Reshaping a nanobody against a DUF2258 protein

The starting design was a nanobody that laid all three CDR loops and part of its framework against the helices and strands of a DUF2258 domain-containing protein from the TACK group of archaea. All structures and changes in binding described here were computed, with none measured. Residues are numbered sequentially along each chain, without an antibody scheme.

Target: MPKEDETRDLERAEEYEQTIARATAIGKNKMELSTGLIIAARYADKLRRVALVAFSKMVPKDIIIRDISELNKQLYDVIVNQMKIDKLDVIRILVDAEYDEQNQKLVFSNVRIIRYLTEEQCSKKYEEVNKQLEEYKKKYEELSRQVEEFKEKIRQVEEALKALT

Starting nanobody: QVQLQESGGGLVQAGGSLRLSCAASGSTDNILVMGWYRQAPGKQRELVAVIFLLNKNYADSVKGRFTISRDNAKNTVYLQMDSLRPEDTAVYYCNAEQEDFIRRSYWGQGTQVTVSS

Co-folded model of the target and the binder:
Amino acid sequence: MPKEDETRDLERAEEYEQTIARATAIGKNKMELSTGLIIAARYADKLRRVALVAFSKMVPKDIIIRDISELNKQLYDVIVNQMKIDKLDVIRILVDAEYDEQNQKLVFSNVRIIRYLTEEQCSKKYEEVNKQLEEYKKKYEELSRQVEEFKEKIRQVEEALKALT
Amino acid sequence: QVQLQESGGGLVQAGGSLRLSCAASGSTDNILVMGWYRQAPGKQRELVAVIFLLNKNYADSVKGRFTISRDNAKNTVYLQMDSLRPEDTAVYYCNAEQEDFIRRSYWGQGTQVTVSS
């Protein structure tokens, strides 16, 4: 294959890998867990399965299930109450998980939740932003006109004062 | 359009504790970042703590003493301040960042925290 085709294929392969569920070692006893692209309603089951695969050989299964269940409760609150993600929306969740052997628990950090929009959803939001831009542009043009009007009035006063001297 | 209201400031002895609250009202969907900043007289405003989704970050000067938390049902962020020092004296400001398609930033009016020796 030509060199440009190979580079493009490698970039597409990397993009595909980001869309699938995985666990990636990022340190001693530390993994980056990813759901991949999923329907939001399915996040908890997927994340539990990824965690079990990632940690079952180094962490007791009951600890994995206990701690991922707590994380999933917290994620539910964020997804539903903070982000207002619909159950059929497409998302990807990433989280770093580290086994704390001394306290016998999984410690989670660096939570990332990525929402994916359809082309129609993106177009609708783009129209909303453009509408707001038009409103600000009109306000700016009016203020600019007012500033130029004041500058002209000041120039006229200055000219009148010169005529007195 | 989001309004932020801080509460919980006041005068406290060194070594004491205070808990700040900041309630967000209005169009509060997609407030992804909430945090606390502080400004002492004659100094620039500095970050104290921020919470983004489930992720928490603290200024080095407050690590281990301050804890940020958030109640999403109430759209309220808290700052638990323990082991207070006179150098923690400042006006504390709540910040929220709303991101749906564009990012908007909102600030509270501030609440005074004074730590006496």

CDR2 sat between the target's V78 helix and its residues N110 to I113. CDR1 met the end of that helix, at Q82 to K84, and CDR3 reached another helix around K125. Each step made replacements in the best nanobody so far, the parent.

The first step combined D29R in CDR1, where aspartate lay against target K84, with L53F in CDR2, where leucine touched target V78, R112 and I113. Predicted affinity fell sharply, and the starting design remained the parent. The variant had no reliable pose, leaving no contacts to explain the loss.

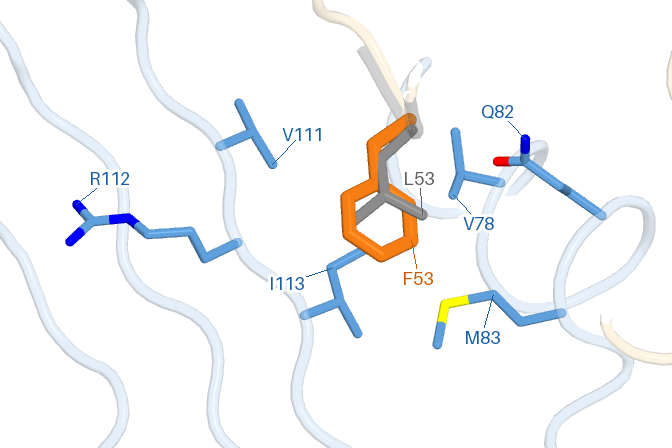
L53F near target V78, R112 and I113, with the old side chain gray, the new one orange and target residues blue. Only one of the repeated predictions is pictured each time, with dashes for its possible hydrogen bonds; the text goes by what most predictions agree on, which may be fewer bonds.

The second step paired L53F, at the same leucine, with F52E, whose phenylalanine had no steady contact. This scored above the parent and replaced it. F53 packed against target M83, V111, R112 and I113, while E52 found no lasting partner. The ring probably filled this largely hydrophobic site better, though E52 may have contributed indirectly.

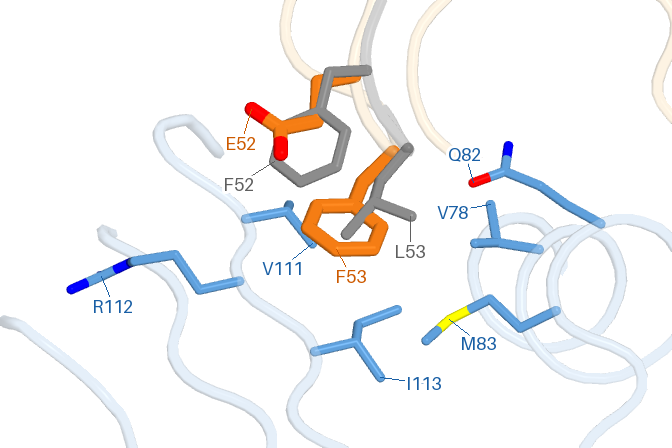
L53F and F52E with target M83, V111, R112 and I113.

Next, F53L took that ring from its site, and F101Y altered a CDR3 residue touching target C122, K125, Y126 and V129. The modelled interface deteriorated. L53 reached all the ring's partners plus target V78, but Y101 kept only K125. Either a looser fit from leucine or the added hydroxyl could have been responsible.

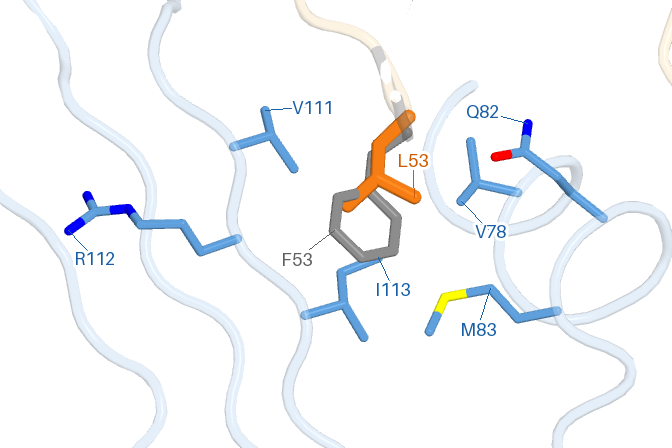
F53L among target V78, M83, V111 and I113.

F53G removed the same side chain entirely, alongside N55D at an asparagine that hydrogen bonded to the backbone of target N110 and V111. By the model, the variant was far less likely to bind, and its position was uncertain. Glycine would leave a cavity, and aspartate lacks the amide that lets asparagine donate hydrogen bonds.

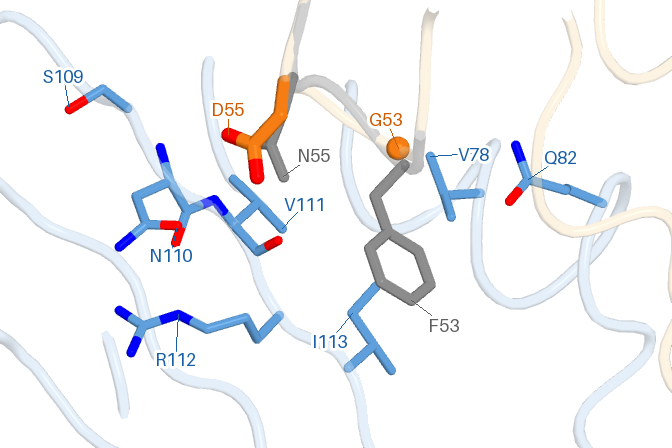
F53G and N55D laid onto the parent's pose, near target N110 to I113.

L54M then changed a leucine nestled against target Q74, L75, V78 and V111, while N55E changed its backbone-bonding neighbor. The pair scored far below the parent, with no dependable pose. Glutamate probably suited the target backbone poorly, and flexible methionine may have fitted less snugly than leucine.

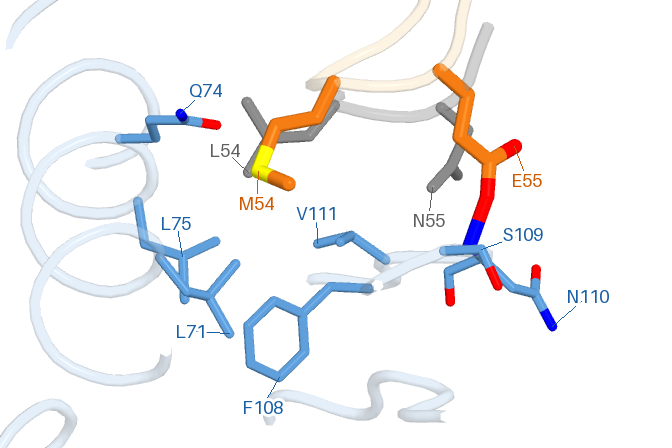
L54M and N55E beside target Q74, L75, N110 and V111.

The sixth step made N30G, V33A and D100W. N30 had only grazed target Q82, M83 and R115, V33 had no regular partner, and D100 formed a salt bridge with target K125. Predicted affinity rose, and all three were carried forward. G30 made a backbone-to-backbone hydrogen bond with target M83, A33 brushed Q82, and W100 lay against R115, L117 and K125. Nanobody I31, L32 and R70 gained hydrogen bonds to target Q82, although N72 lost its own. Glycine's flexibility may have let CDR1 settle closer, while tryptophan offered a broad face to the long carbon chains of arginine and lysine.

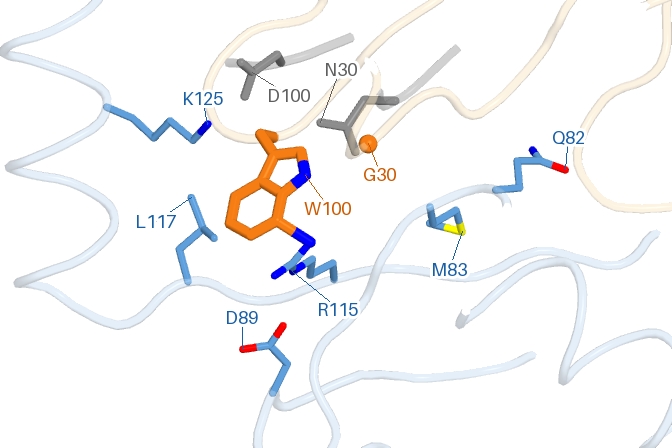
D100W and N30G with target M83, R115, L117 and K125.

D29R was then tried with G30Y, changing the aspartate against target K84 and the glycine bonded to M83. The modelled interface improved, making this the new parent. R29 packed against target K84 and hydrogen bonded to its backbone, while Y30 kept the M83 bond and reached I85 and R115. Nanobody N75 also bonded to target K84, and the backbone of nanobody E99 to R115. This wider network plausibly explained the gain. D29R had also been in the first step, so its effect may depend on its surroundings.

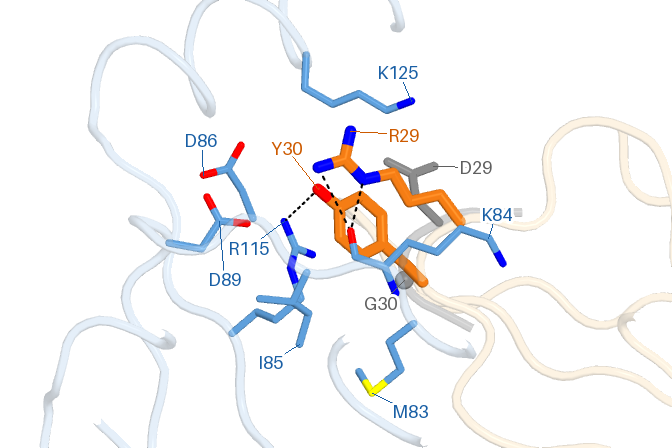
G30Y and D29R beside target M83, K84, I85 and R115.

Y30D, L54D and N55L came next, replacing that tyrosine, the leucine on the target's V78 helix and the asparagine bonded to target N110 and V111. Predicted affinity dropped steeply, and no convincing complex emerged. A charge in a hydrophobic patch and the loss of the bonding amide were both likely costs.

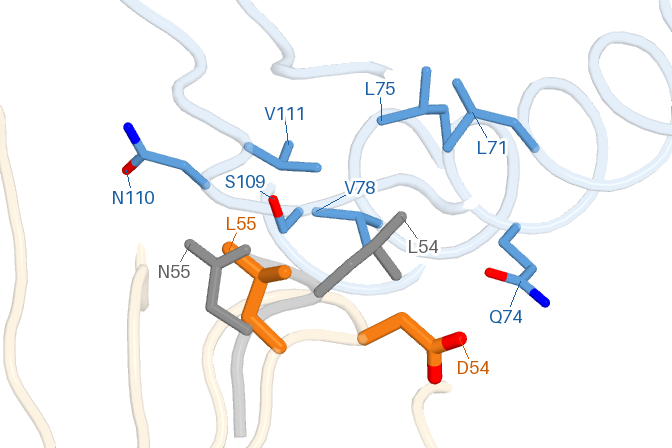
L54D and N55L overlaid on the parent's pose, near target L75, V78, N110 and V111.

The ninth step combined T28N and L32K, at residues lightly touching the target around Q82, with F53L at the ring against target M83 and V111 to I113. The result scored far below the parent. N28 stayed peripheral, K32 hydrogen bonded to target Q82 and the I113 backbone, and L53 added V78, while nanobody E99 lost its R115 bond. These contacts hardly explained so large a loss, though giving up the ring or partly burying a lysine might.

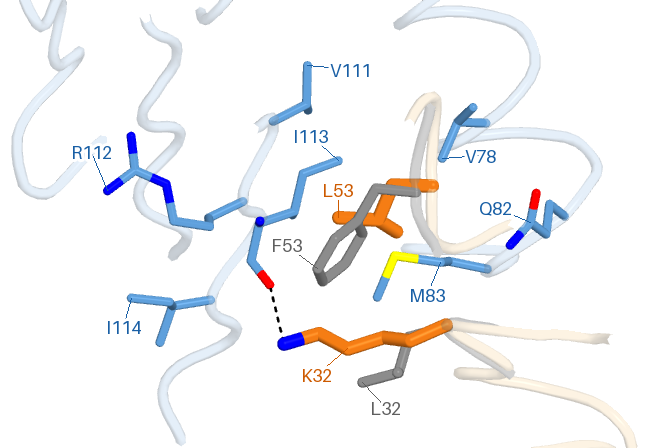
F53L and L32K near target Q82, M83 and I113.

L32H and E99Q changed the leucine skimming target Q82 and M83 and the glutamate whose backbone bonded to R115. Predicted affinity was about the same, so the parent stayed. H32 rested on target M83, and Q99 retained the bond, presumably because it did not need an acidic side chain.

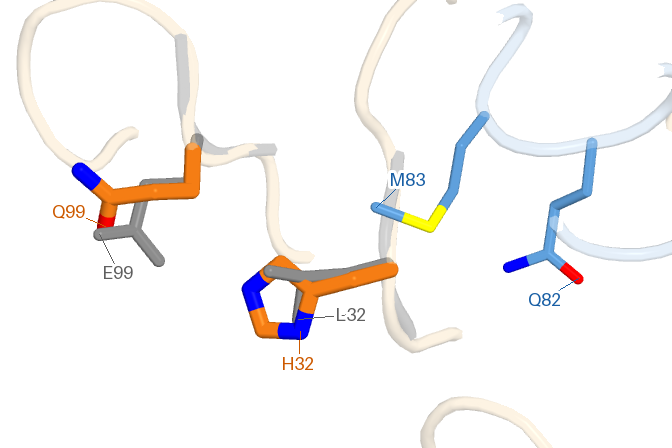
L32H and E99Q with target Q82 and M83.

L32H appeared again with L54H, at the leucine against target L75 and V78, and W100Y, at a tryptophan that touched target K125 and bonded through its backbone to R115. The set was expected to reduce affinity greatly, and the variant could not be placed reliably. Since H32 had just been tolerated, suspicion fell on the polar histidine at 54 or the smaller ring at 100.

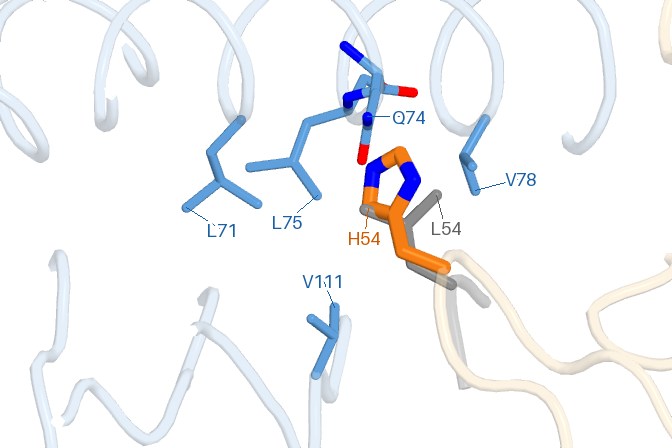
L54H laid onto the parent's pose, among target Q74, L75, V78 and V111.

Y30N and F53L exchanged two rings for smaller groups, one ring lying on target I85 and R115, the other on M83 and V111 to I113. The modelled interface deteriorated badly. N30 hydrogen bonded to target R115 but lost the M83 backbone bond, and L53 also lost M83. Bonds from nanobody I31, R70 and N75 to target Q82 and K84 disappeared, suggesting a shift around the helix end.

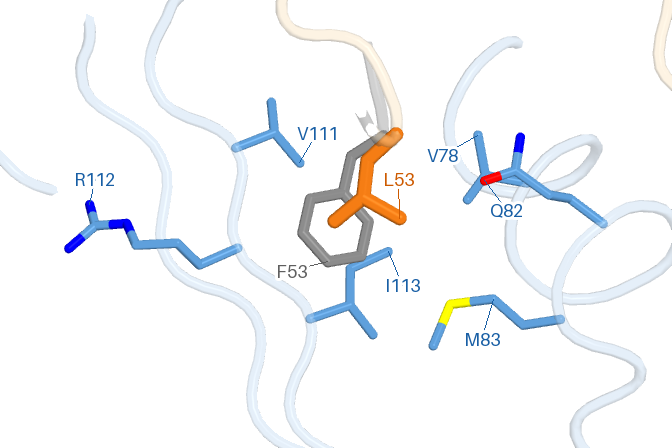
F53L with target V78, M83, R112 and I113.

In CDR3, E99D shortened the residue bonded to target R115, and F101W enlarged the ring on K125. This design was less likely to bind, by the model. D99 had no steady contact, and W101 still touched only K125. Nanobody Y30 lost its M83 bond, and R29 gained a backbone bond to target R115 while bringing their positive charges close. The disturbance seemed to have spread to CDR1.

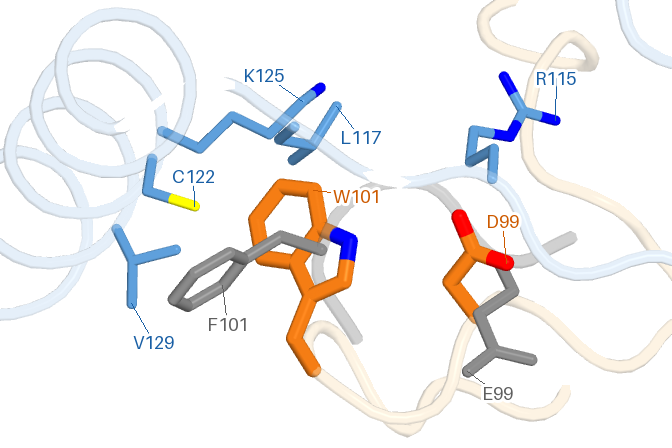
F101W and E99D near target R115, L117 and K125.

The fourteenth step joined L32H, at the light contact with target Q82 and M83, to E99I and F101Y, at the contacts with R115 and K125. It scored roughly level with the parent and was not kept. H32 packed against target M83, I99 preserved the backbone bond, and Y101 reached L117 as well as K125. Nanobody Y30 gained a bond to target D89, but W100 left K125, so gains and losses may have cancelled.

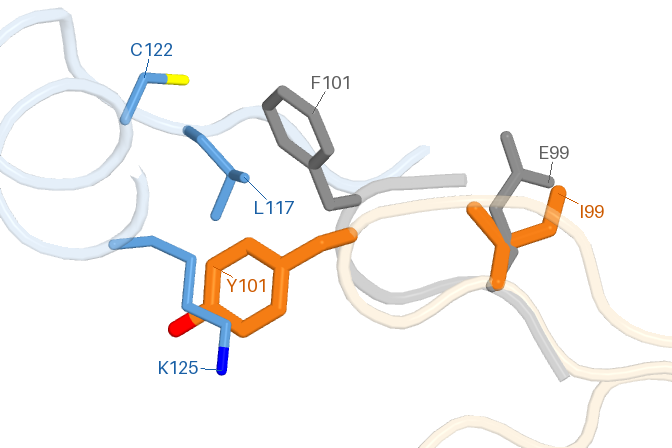
F101Y and E99I beside target L117, C122 and K125.

Y30F, F53L and F101W then altered the rings on target I85 and R115, on M83 and V111 to I113, and on K125, respectively. Predicted affinity fell a long way. F30 lost the tyrosine's contacts and merely brushed target K125, L53 traded V111 for V78, and W101 stayed on K125. Hydrogen bonds from nanobody R29, R70 and N75 were lost, and new ones from L32 and R104 apparently did not compensate.

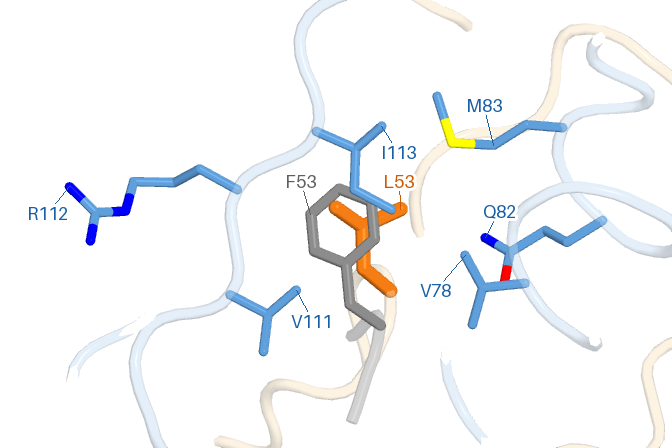
F53L amid target V78, M83, V111 and R112.

Y30G with E99Q removed the tyrosine side chain from target I85 and R115 and neutralized the glutamate whose backbone bonded to R115. Predicted affinity hardly moved, and the parent stood. G30 kept the backbone bond to target M83, Q99 had no stable contact, and nanobody W100 moved from K125 onto I85 and R115. Tryptophan may have covered for the missing ring, and the backbone bond may have mattered more than the tyrosine.

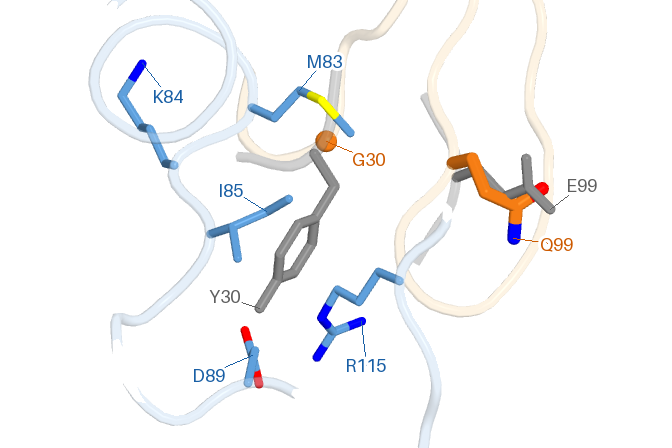
Y30G and E99Q near target M83, I85 and R115.

The best design overall came from the seventh step and carried D29R, N30Y, V33A, F52E, L53F and D100W. It scored far above the start, with a confidently predicted interface.

Final nanobody: QVQLQESGGGLVQAGGSLRLSCAASGSTRYILAMGWYRQAPGKQRELVAVIEFLNKNYADSVKGRFTISRDNAKNTVYLQMDSLRPEDTAVYYCNAEQEWFIRRSYWGQGTQVTVSS

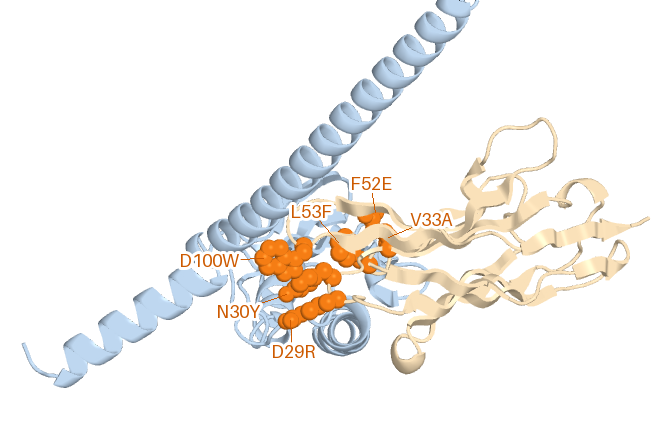
The final complex, with the target pale blue, the nanobody pale orange and side chains that differ from the start as orange spheres.

The predictions favored a CDR2 with phenylalanine at 53 against target M83 and V111 to I113, leucine at 54 against L75 and V78, and asparagine at 55 bonding to the N110 and V111 backbone. They also favored hydrogen bonds to target Q82, M83 and K84, supplied by nanobody R29, R70, N75 and the backbones of 30 and 31. Tyrosine or glycine served at 30. In CDR3, the favored design placed W100 and F101 against target K125, while position 99 tolerated glutamine and isoleucine.

The predictions disfavored designs with a smaller residue at 53, methionine or a polar residue at 54, an acid or leucine at 55, or tryptophan at 101. Those replacements always came with others, so their individual costs remained uncertain. Still, once F53, L54 and N55 were together, every step that changed any of them lowered predicted affinity.